# Side-chain changes in a minibinder designed against dihydrofolate reductase

Target, dihydrofolate reductase from Erysipelothrix sp.: MFKIIVALDSDLAIGYQGWMPWDLPEDLQHFKDTTDGSNLLMGSTTFMGLKRPLPNRKTYVVSSKPVAESENVVWVSDLTTFINKHKNSDTDIFVCGGASIYKQLLPYTKEMIISLVNGKHKSDTLFPSFEAELFDKQLIKTYVDFKVFRYIRKGEIA

Starting design, an 85-residue minibinder: MRKLSDEEAMDILKAELLRLLKERGVKVKGANQFVSDDGRKIYVHVLSSPISERAEEEIKEELRRLGERLLRRPVEVVMFYEYSR

Predicted structure:
């Protein structure tokens, strides 16, 4: 089952010039806690934004270029085949970006964990627009600089 | 002092990788490094401006020497480059 985890502002900003527009240590910890025990799916740029693969989980890296494989790192050269294999699986996979990966996985996503970062930020990269009315929205935690919402799709995935 | 973990060694190797690339005028946007399952290889993924074959070989050898010292065992370095505009 695909779940999105993302930090964005009210304008859907997720990135500027290859970086998140903010530095929020509590959101990084939230990401680690939320995804603990679950596998990850990300693009190669997002992967190279991590200094190393996260321990104790598989990281699926979408890239047209080869990625070294290990017990915990799996190269995905064909995202469509990957989606079809995993969309109805009982095993959770957290979709971690970037924008193209979010856009392609959103139709298959039952749940989104969204950190809404306070303020507006200069950005060249946006989270895809989506029909919020298709989801039940619940505030699950408030931090000084952001709030965490859980979005659960009301109907069936694609 | 305690023995370095693979993770601590990778942090030191990343700092050296970035230094070597900067010396050669290469702009780095990201890098991810980890040790193979059998501990015999260090995988280095780099998102950067283009790197010459000579520079790649020189960097690989410098990282191999450092990796061998930090991990206290022979290692091979395998480089994966992705070029950005």
């Amino acid at each position: 089952m695909f779940k999105i985890i993302v930090a964005l502002d009210s304008d859907l900003a997720i990135g500027y010039q290859g970086w998140m527009p903010w530095d929020l240590p509590e959101d990084l910890q939230h990401f680690k806690d939320t995804t603990d025990g679950s596998n990850l799916l990300m693009g190669s740029t997002t992967f190279m934004g991590l200094k190393r693969p996260l321990p104790n989980r598989k990281t699926y890296v979408v890239s047209s270029k080869p990625v070294a494989e290990s017990e915990n790192v799996v190269w995905v050269s064909d995202l469509t085949t990957f989606i079809n294999k995993h969309k109805n699986s009982d095993t959770d996979i957290f979709v971690c970006g970037g924008a193209s990966i979010y856009k392609q996985l959103l139709p298959y996503t039952k749940e989104m964990i969204i950190s809404l970062v306070n303020g507006k930020h200069k950005s060249d990269t946006l989270f895809p627009s989506f029909e919020a009315e298709l989801f039940d929205k619940q505030l699950i935690k408030t931090y000084v600089d952001f709030k965490v919402f859980r979005y659960i799709r009301k109907g069936e995935i694609a | 002092m305690r023995k370095l973990s693979d993770e601590e060694a990778m942090d030191i190797l990343k700092a050296e990788l970035l230094r070597l690339l900067k010396e050669r005028g290469v702009k780095v946007k990201g890098a991810n490094q980890f040790v193979s399952d059998d501990g015999r290889k260090i995988y280095v993924h780099v998102l950067s401006s283009p790197i010459s074959e000579r520079a790649e070989e020189e960097i690989k050898e410098e990282l191999r020497r450092l990796g061998e010292r930090l991990l206290r065992r022979p290692v091979e370095v395998v480089m994966f480059y992705e070029y950005s505009r």

The site centred on a target helix carrying S44, T45, F47 and M48, the loop from L50 to P53 that follows it, and a second loop from P66 to E71 leading to V73. The binder laid three strands across this surface, and its first strand formed backbone hydrogen bonds with target M48 and K51. Its first helix faced the positively charged target residues K51 and R52.

None of these binders was made or assayed, and all structures and binding effects are predictions. Each candidate carried one mutation and was compared with the running best, initially the starting design.

## Aromatic residues of the binder's sheet

Changing F to Q at position 34 likely disfavored complex formation, by a large margin. In the binder's first strand, F34 had packed against target P53, A68 and V73, whereas the glutamine candidate could not be placed reliably on the target. These target side chains are nonpolar and offer an amide no hydrogen-bonding partner, so the loss of hydrophobic packing was a plausible cause. The mutation was dropped.

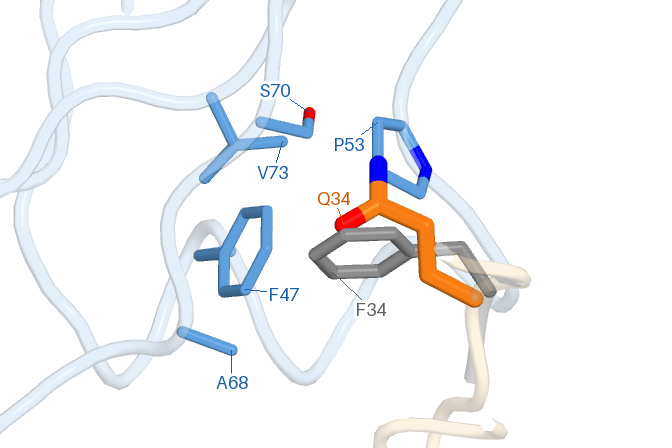
F to Q at position 34, laid onto the earlier design's pose near target F47, P53, A68 and V73, with the old side chain in gray, the new one in orange and target residues in blue. Throughout, dashed lines are the polar contacts of just the one model drawn; the text goes by what most predictions agree on, which may be fewer bonds.

With Y to D at position 43, the binder was predicted to rank far below the running best. Y43, in the second strand, had rested on target A68, and the aspartate candidate yielded no dependable bound arrangement. Aspartate is too short to cover the same surface, and it would bring negative charge toward a target loop that already holds E69 and E71. Either effect could have contributed, and Y43 stayed.

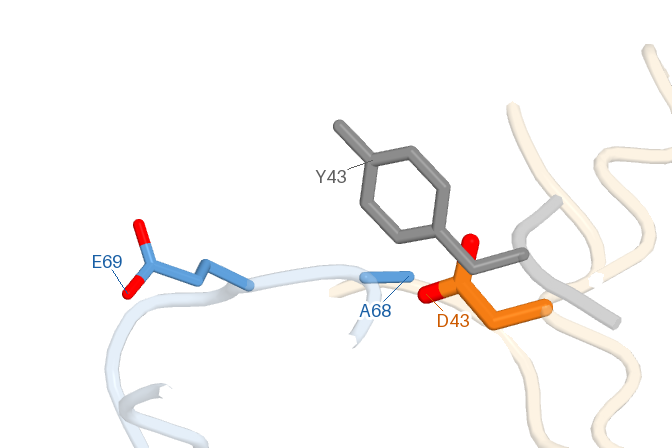
Y to D at position 43, shown with target A68 and E69.

Mutating H to I at position 45 rendered the binder much less sticky toward the target in the model. H45, also in the second strand, had bridged two parts of the site: it touched target F47 and M48 on the helix and V67 and A68 on the loop, and it hydrogen-bonded to the backbone of A68. With isoleucine, the docking became uncertain. The surroundings were largely nonpolar, but a branched aliphatic side chain evidently could not replace a small, flat, polar ring. H45 was retained.

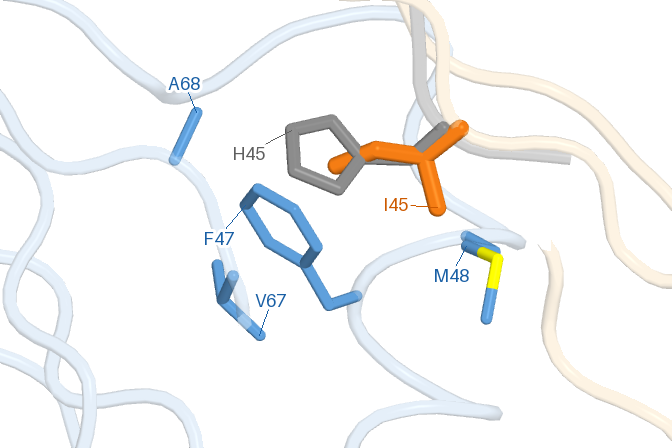
H to I at position 45, laid onto the earlier design's pose among target F47, M48, V67 and A68.

## The first strand and helix near target K51 and R52

In the candidate with Q to N at position 33, the predicted interaction with the target was strengthened. The backbone of binder Q33 had paired with that of target K51, while the backbone of N33 bonded to target R52 instead. Binder E7 meanwhile lost its hydrogen bond and packing with R52, and binder D37 stopped packing on target E71.

These contacts did not clearly account for the gain. Asparagine keeps the amide but is one carbon shorter, and a more compact side chain may have fitted better beside the target loop. This candidate became the running best.

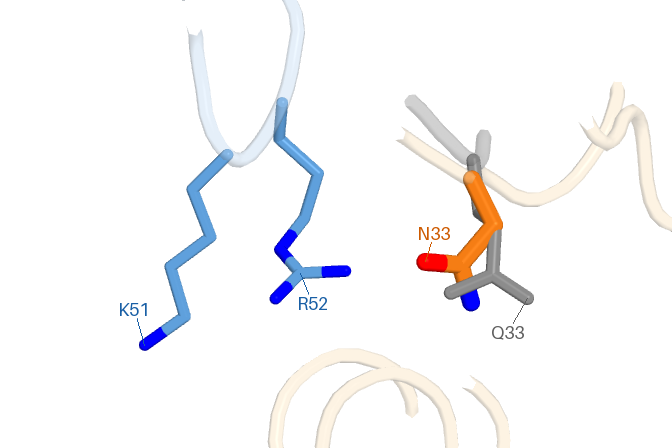
Q to N at position 33, shown with target K51 and R52.

The computed outcome of V to L at position 35 was a gain in binding. Neither side chain made persistent contact with the target from this first-strand position. Elsewhere, binder N33 gained a hydrogen bond to target R52, binder D37 again packed on target E71, and binder E82 packed on target M48. The effect was therefore presumably indirect, perhaps because the longer leucine adjusted the binder's own packing and thus how its strands met the target. L35 was carried forward alongside N33.

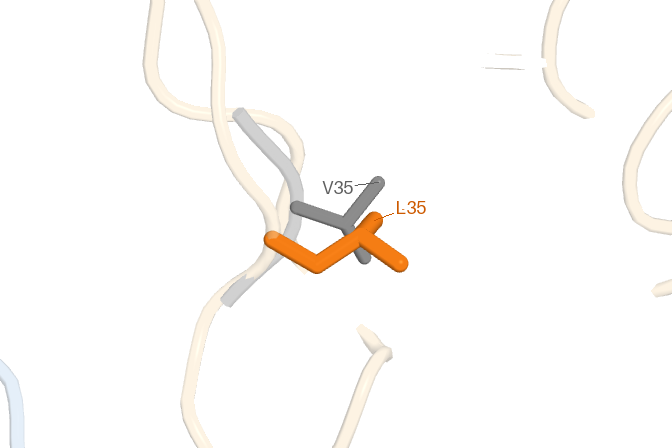
V to L at position 35, with no target residue near enough to be drawn.

Changing K to H at position 14 likely favored complex formation. In the running best, K14 of the binder's first helix had only grazed target K51. H14 packed against that residue, and binder D11 began to do so too, although binder N33 lost its hydrogen bonds to target R52. Two lysines tend to repel each other, whereas a mostly neutral histidine ring can lie along the hydrocarbon part of a lysine side chain. That difference may explain the gain, and H14 joined N33 and L35 in the running best.

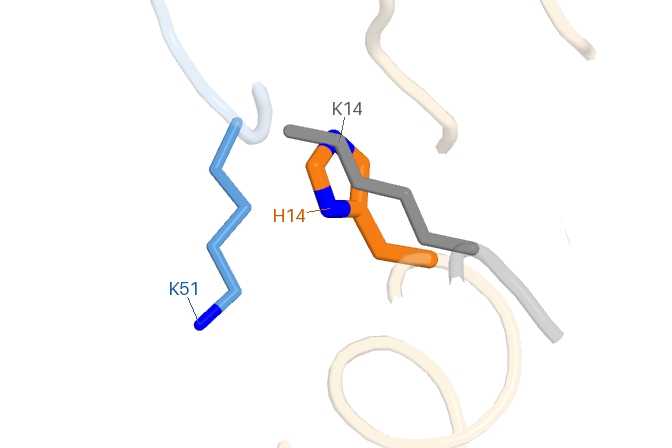
K to H at position 14, shown with target K51.

## Contacts with the target's helix and neighboring loops

With H to Y at position 45, the binder likely ranked far below the running best. Tyrosine preserved the histidine's packing on target M48, V67 and A68 and its hydrogen bond to the A68 backbone, but it no longer touched target F47. Binder L47 lost contact with target T45, and binder F80 with target P66, while binder N32 gained a hydrogen bond to the backbone of target L50 and packing on R52.

The larger ring may have displaced the neighboring parts of the sheet. Together with the isoleucine result, this suggested that the position depended on histidine's particular size and shape, and that the hydrogen bond alone was insufficient. The mutation was discarded.

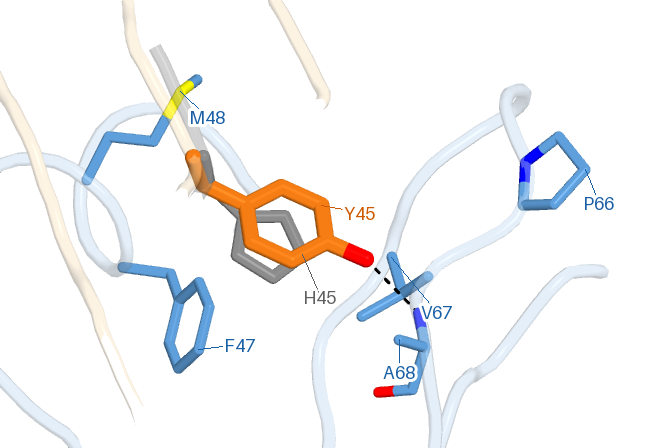
H to Y at position 45, shown with target F47, M48, P66, V67 and A68.

Mutating D to S at position 11 left the binder about as sticky toward the target as before, according to the prediction. From the first helix, D11 had packed on target K51 and formed salt bridges with K51 and R52. Serine replaced these with a hydrogen bond to R52, and binder F34 gained contact with target A68. The salt bridges thus appeared dispensable when a small polar side chain still engaged R52. With no advantage to the change, D11 remained.

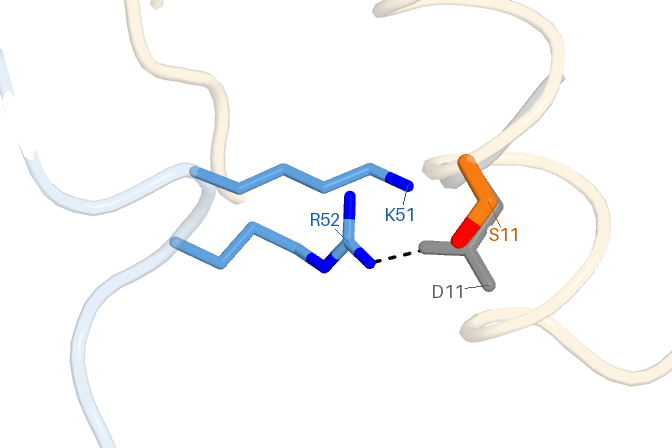
D to S at position 11, shown with target K51 and R52.

In the candidate with F to I at position 34, the modelled interaction was greatly weakened. Isoleucine touched the same target residues as phenylalanine did in the running best: F47, P53 and V73. Binder F80 lost its packing on target P66, while binder N32 gained a hydrogen bond to the backbone of target L50 and binder E82 reached target K65.

The contacts alone did not explain so large a drop. A smaller, branched side chain can touch the same neighbors without filling the space between them as a broad ring does, so hydrophobicity was probably not enough. F34 was kept.

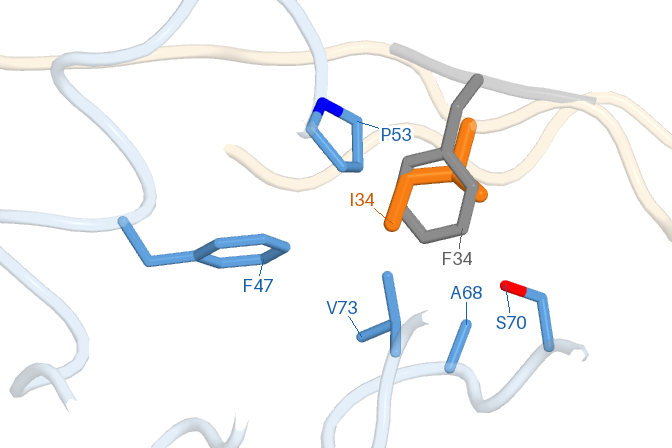
F to I at position 34, shown with target F47, P53, A68, S70 and V73.

The predicted outcome of K to I at position 29 was no real change in binding. This first-strand lysine had only brushed target Q17, G18 and W19, and isoleucine made similarly marginal contact with G18 and W19. Binder N33 gained a hydrogen bond to target R52 and binder F34 touched target A68, while binder E7 lost its salt bridge and packing with R52. Position 29 seemed too peripheral for a nonpolar side chain to bury useful surface, and the running best stood.

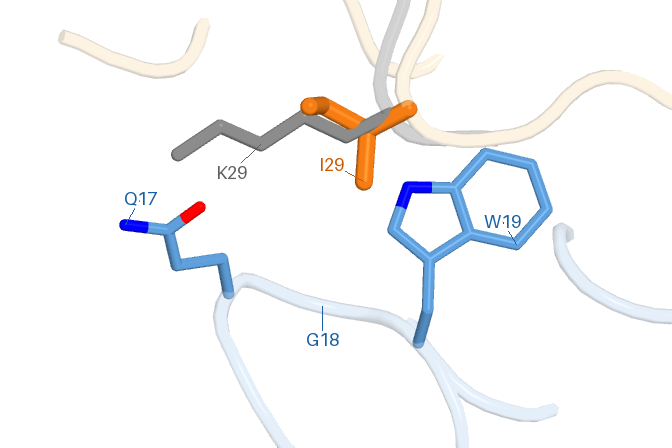
K to I at position 29, shown with target Q17, G18 and W19.

Changing F to V at position 34 was predicted to disfavor complex formation strongly. Valine still reached target P53 but fell short of F47 and V73. Binder H45 also lost its packing on target A68, binder F80 its packing on P66, and binder E7 its salt bridge with R52. The only addition was a hydrogen bond from binder N32 to the backbone of target L50. As with glutamine and isoleucine, the result pointed to a need for a large aromatic surface, and the mutation was rejected.

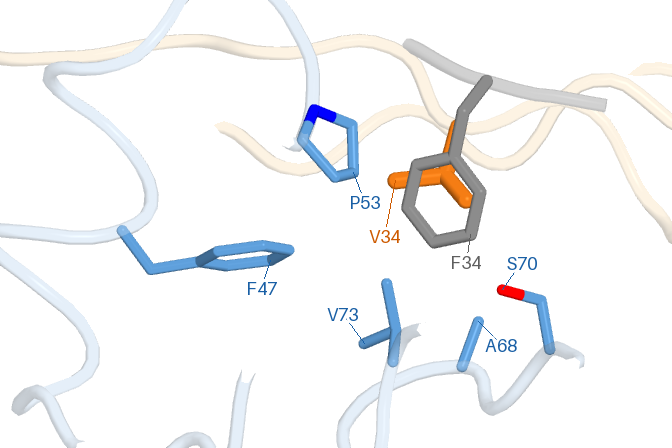
F to V at position 34, shown with target F47, P53, A68, S70 and V73.

With L to V at position 47, the binder was expected to rank below the running best. Binder L47, in the second strand, had packed on both T45 and M48 of the target's helix. Valine kept only the M48 contact, although binder F34 gained packing on target A68. Both side chains are nonpolar, which made valine's shorter reach the likeliest reason for the loss. L47 was retained.

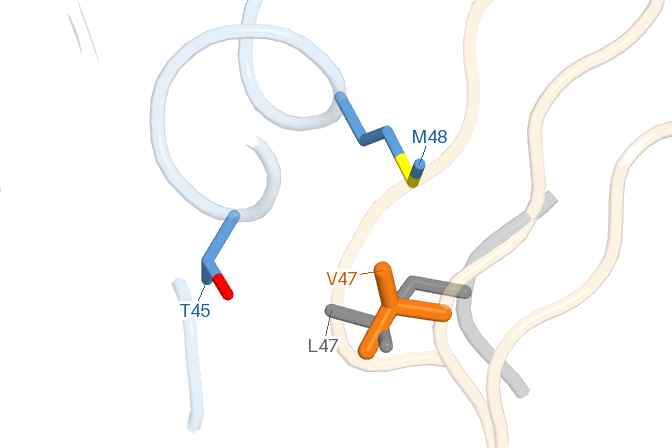
L to V at binder position 47, shown with target T45 and M48.

## Polar side chains facing target K51 and R52

Mutating N to A at position 33 made the modelled binder no more or less sticky toward the target. By this stage the backbone of binder N33 was paired with that of target K51, and alanine preserved the bond. Binder D11 lost packing on K51, and binder N32 lost packing on target F47, at no evident cost. The asparagine amide therefore seemed unnecessary, which was consistent with the earlier gain having come from shortening glutamine. N33 stayed in the running best.

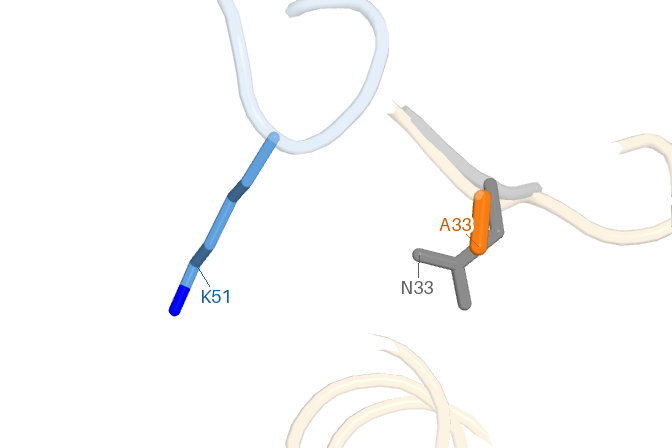
N to A at position 33, shown with target K51.

In the candidate with D to W at position 11, the computed interaction was weakened. Tryptophan packed on target K51 and R52 but could not form the aspartate's salt bridges. The backbone of binder M10 gained a hydrogen bond to R52, and binder F34 touched target A68. Since serine had been tolerated, loss of charge was unlikely to be the whole explanation. More probably, packing by a bulky ring was a poor substitute for a short side chain making a polar contact. The mutation was not adopted.

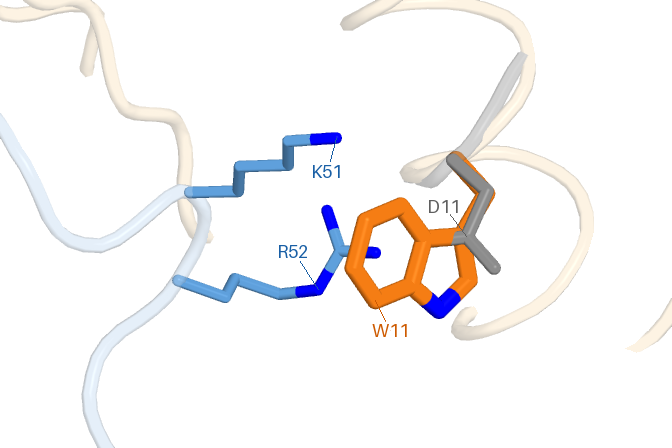
D to W at position 11, shown with target K51 and R52.

The outcome of D to Q at position 11 was a predicted loss of binding. Glutamine gave up the salt bridges and the packing on target K51, and it made only glancing contact with R52. Binder F34 again touched target A68, as it had with both other substitutions here. Although polar, the longer side chain did not reproduce the hydrogen bond made by serine, which suggested that geometry mattered as well as polarity. D11 was kept.

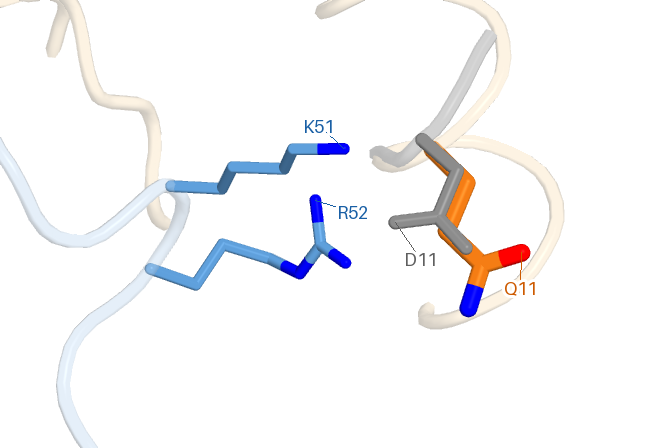
D to Q at position 11, shown with target K51 and R52.

## The complex and the requirements of the site

The best design combined Q to N at position 33, V to L at position 35 and K to H at position 14. It was predicted to bind far better than the starting design, and its interface was modelled with confidence.

Final design: MRKLSDEEAMDILHAELLRLLKERGVKVKGANNFLSDDGRKIYVHVLSSPISERAEEEIKEELRRLGERLLRRPVEVVMFYEYSR

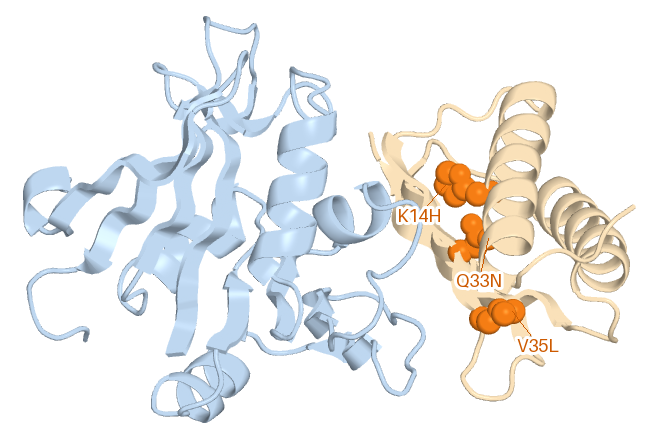
The whole final complex, with the target in pale blue, the binder in pale orange and the side chains that differ from the start as orange spheres.

The predictions favored an interface carried by three ring-bearing binder residues: phenylalanine at 34 against target F47, P53 and V73, tyrosine at 43 over target A68, and histidine at 45 between the target's helix and the A68 loop. Leucine at binder position 47 extended this surface to target T45 and M48. Backbone hydrogen bonds from binder positions 31 and 33 to target M48 and K51 held the first strand in place. Binder N32, D37, F80 and E82 also contacted the target, but their side chains were never varied.

Near target K51 and R52, the predictions preferred histidine to lysine at binder position 14, a short polar residue such as aspartate or serine at 11, and a compact one such as asparagine or alanine at 33. Leucine was favored over valine at 35, apparently indirectly, while 29 accepted lysine or isoleucine. The changes they argued against most strongly were non-aromatic residues at 34, aspartate at 43, and isoleucine or tyrosine at 45, followed by a shorter side chain at 47 and a long or bulky one at 11.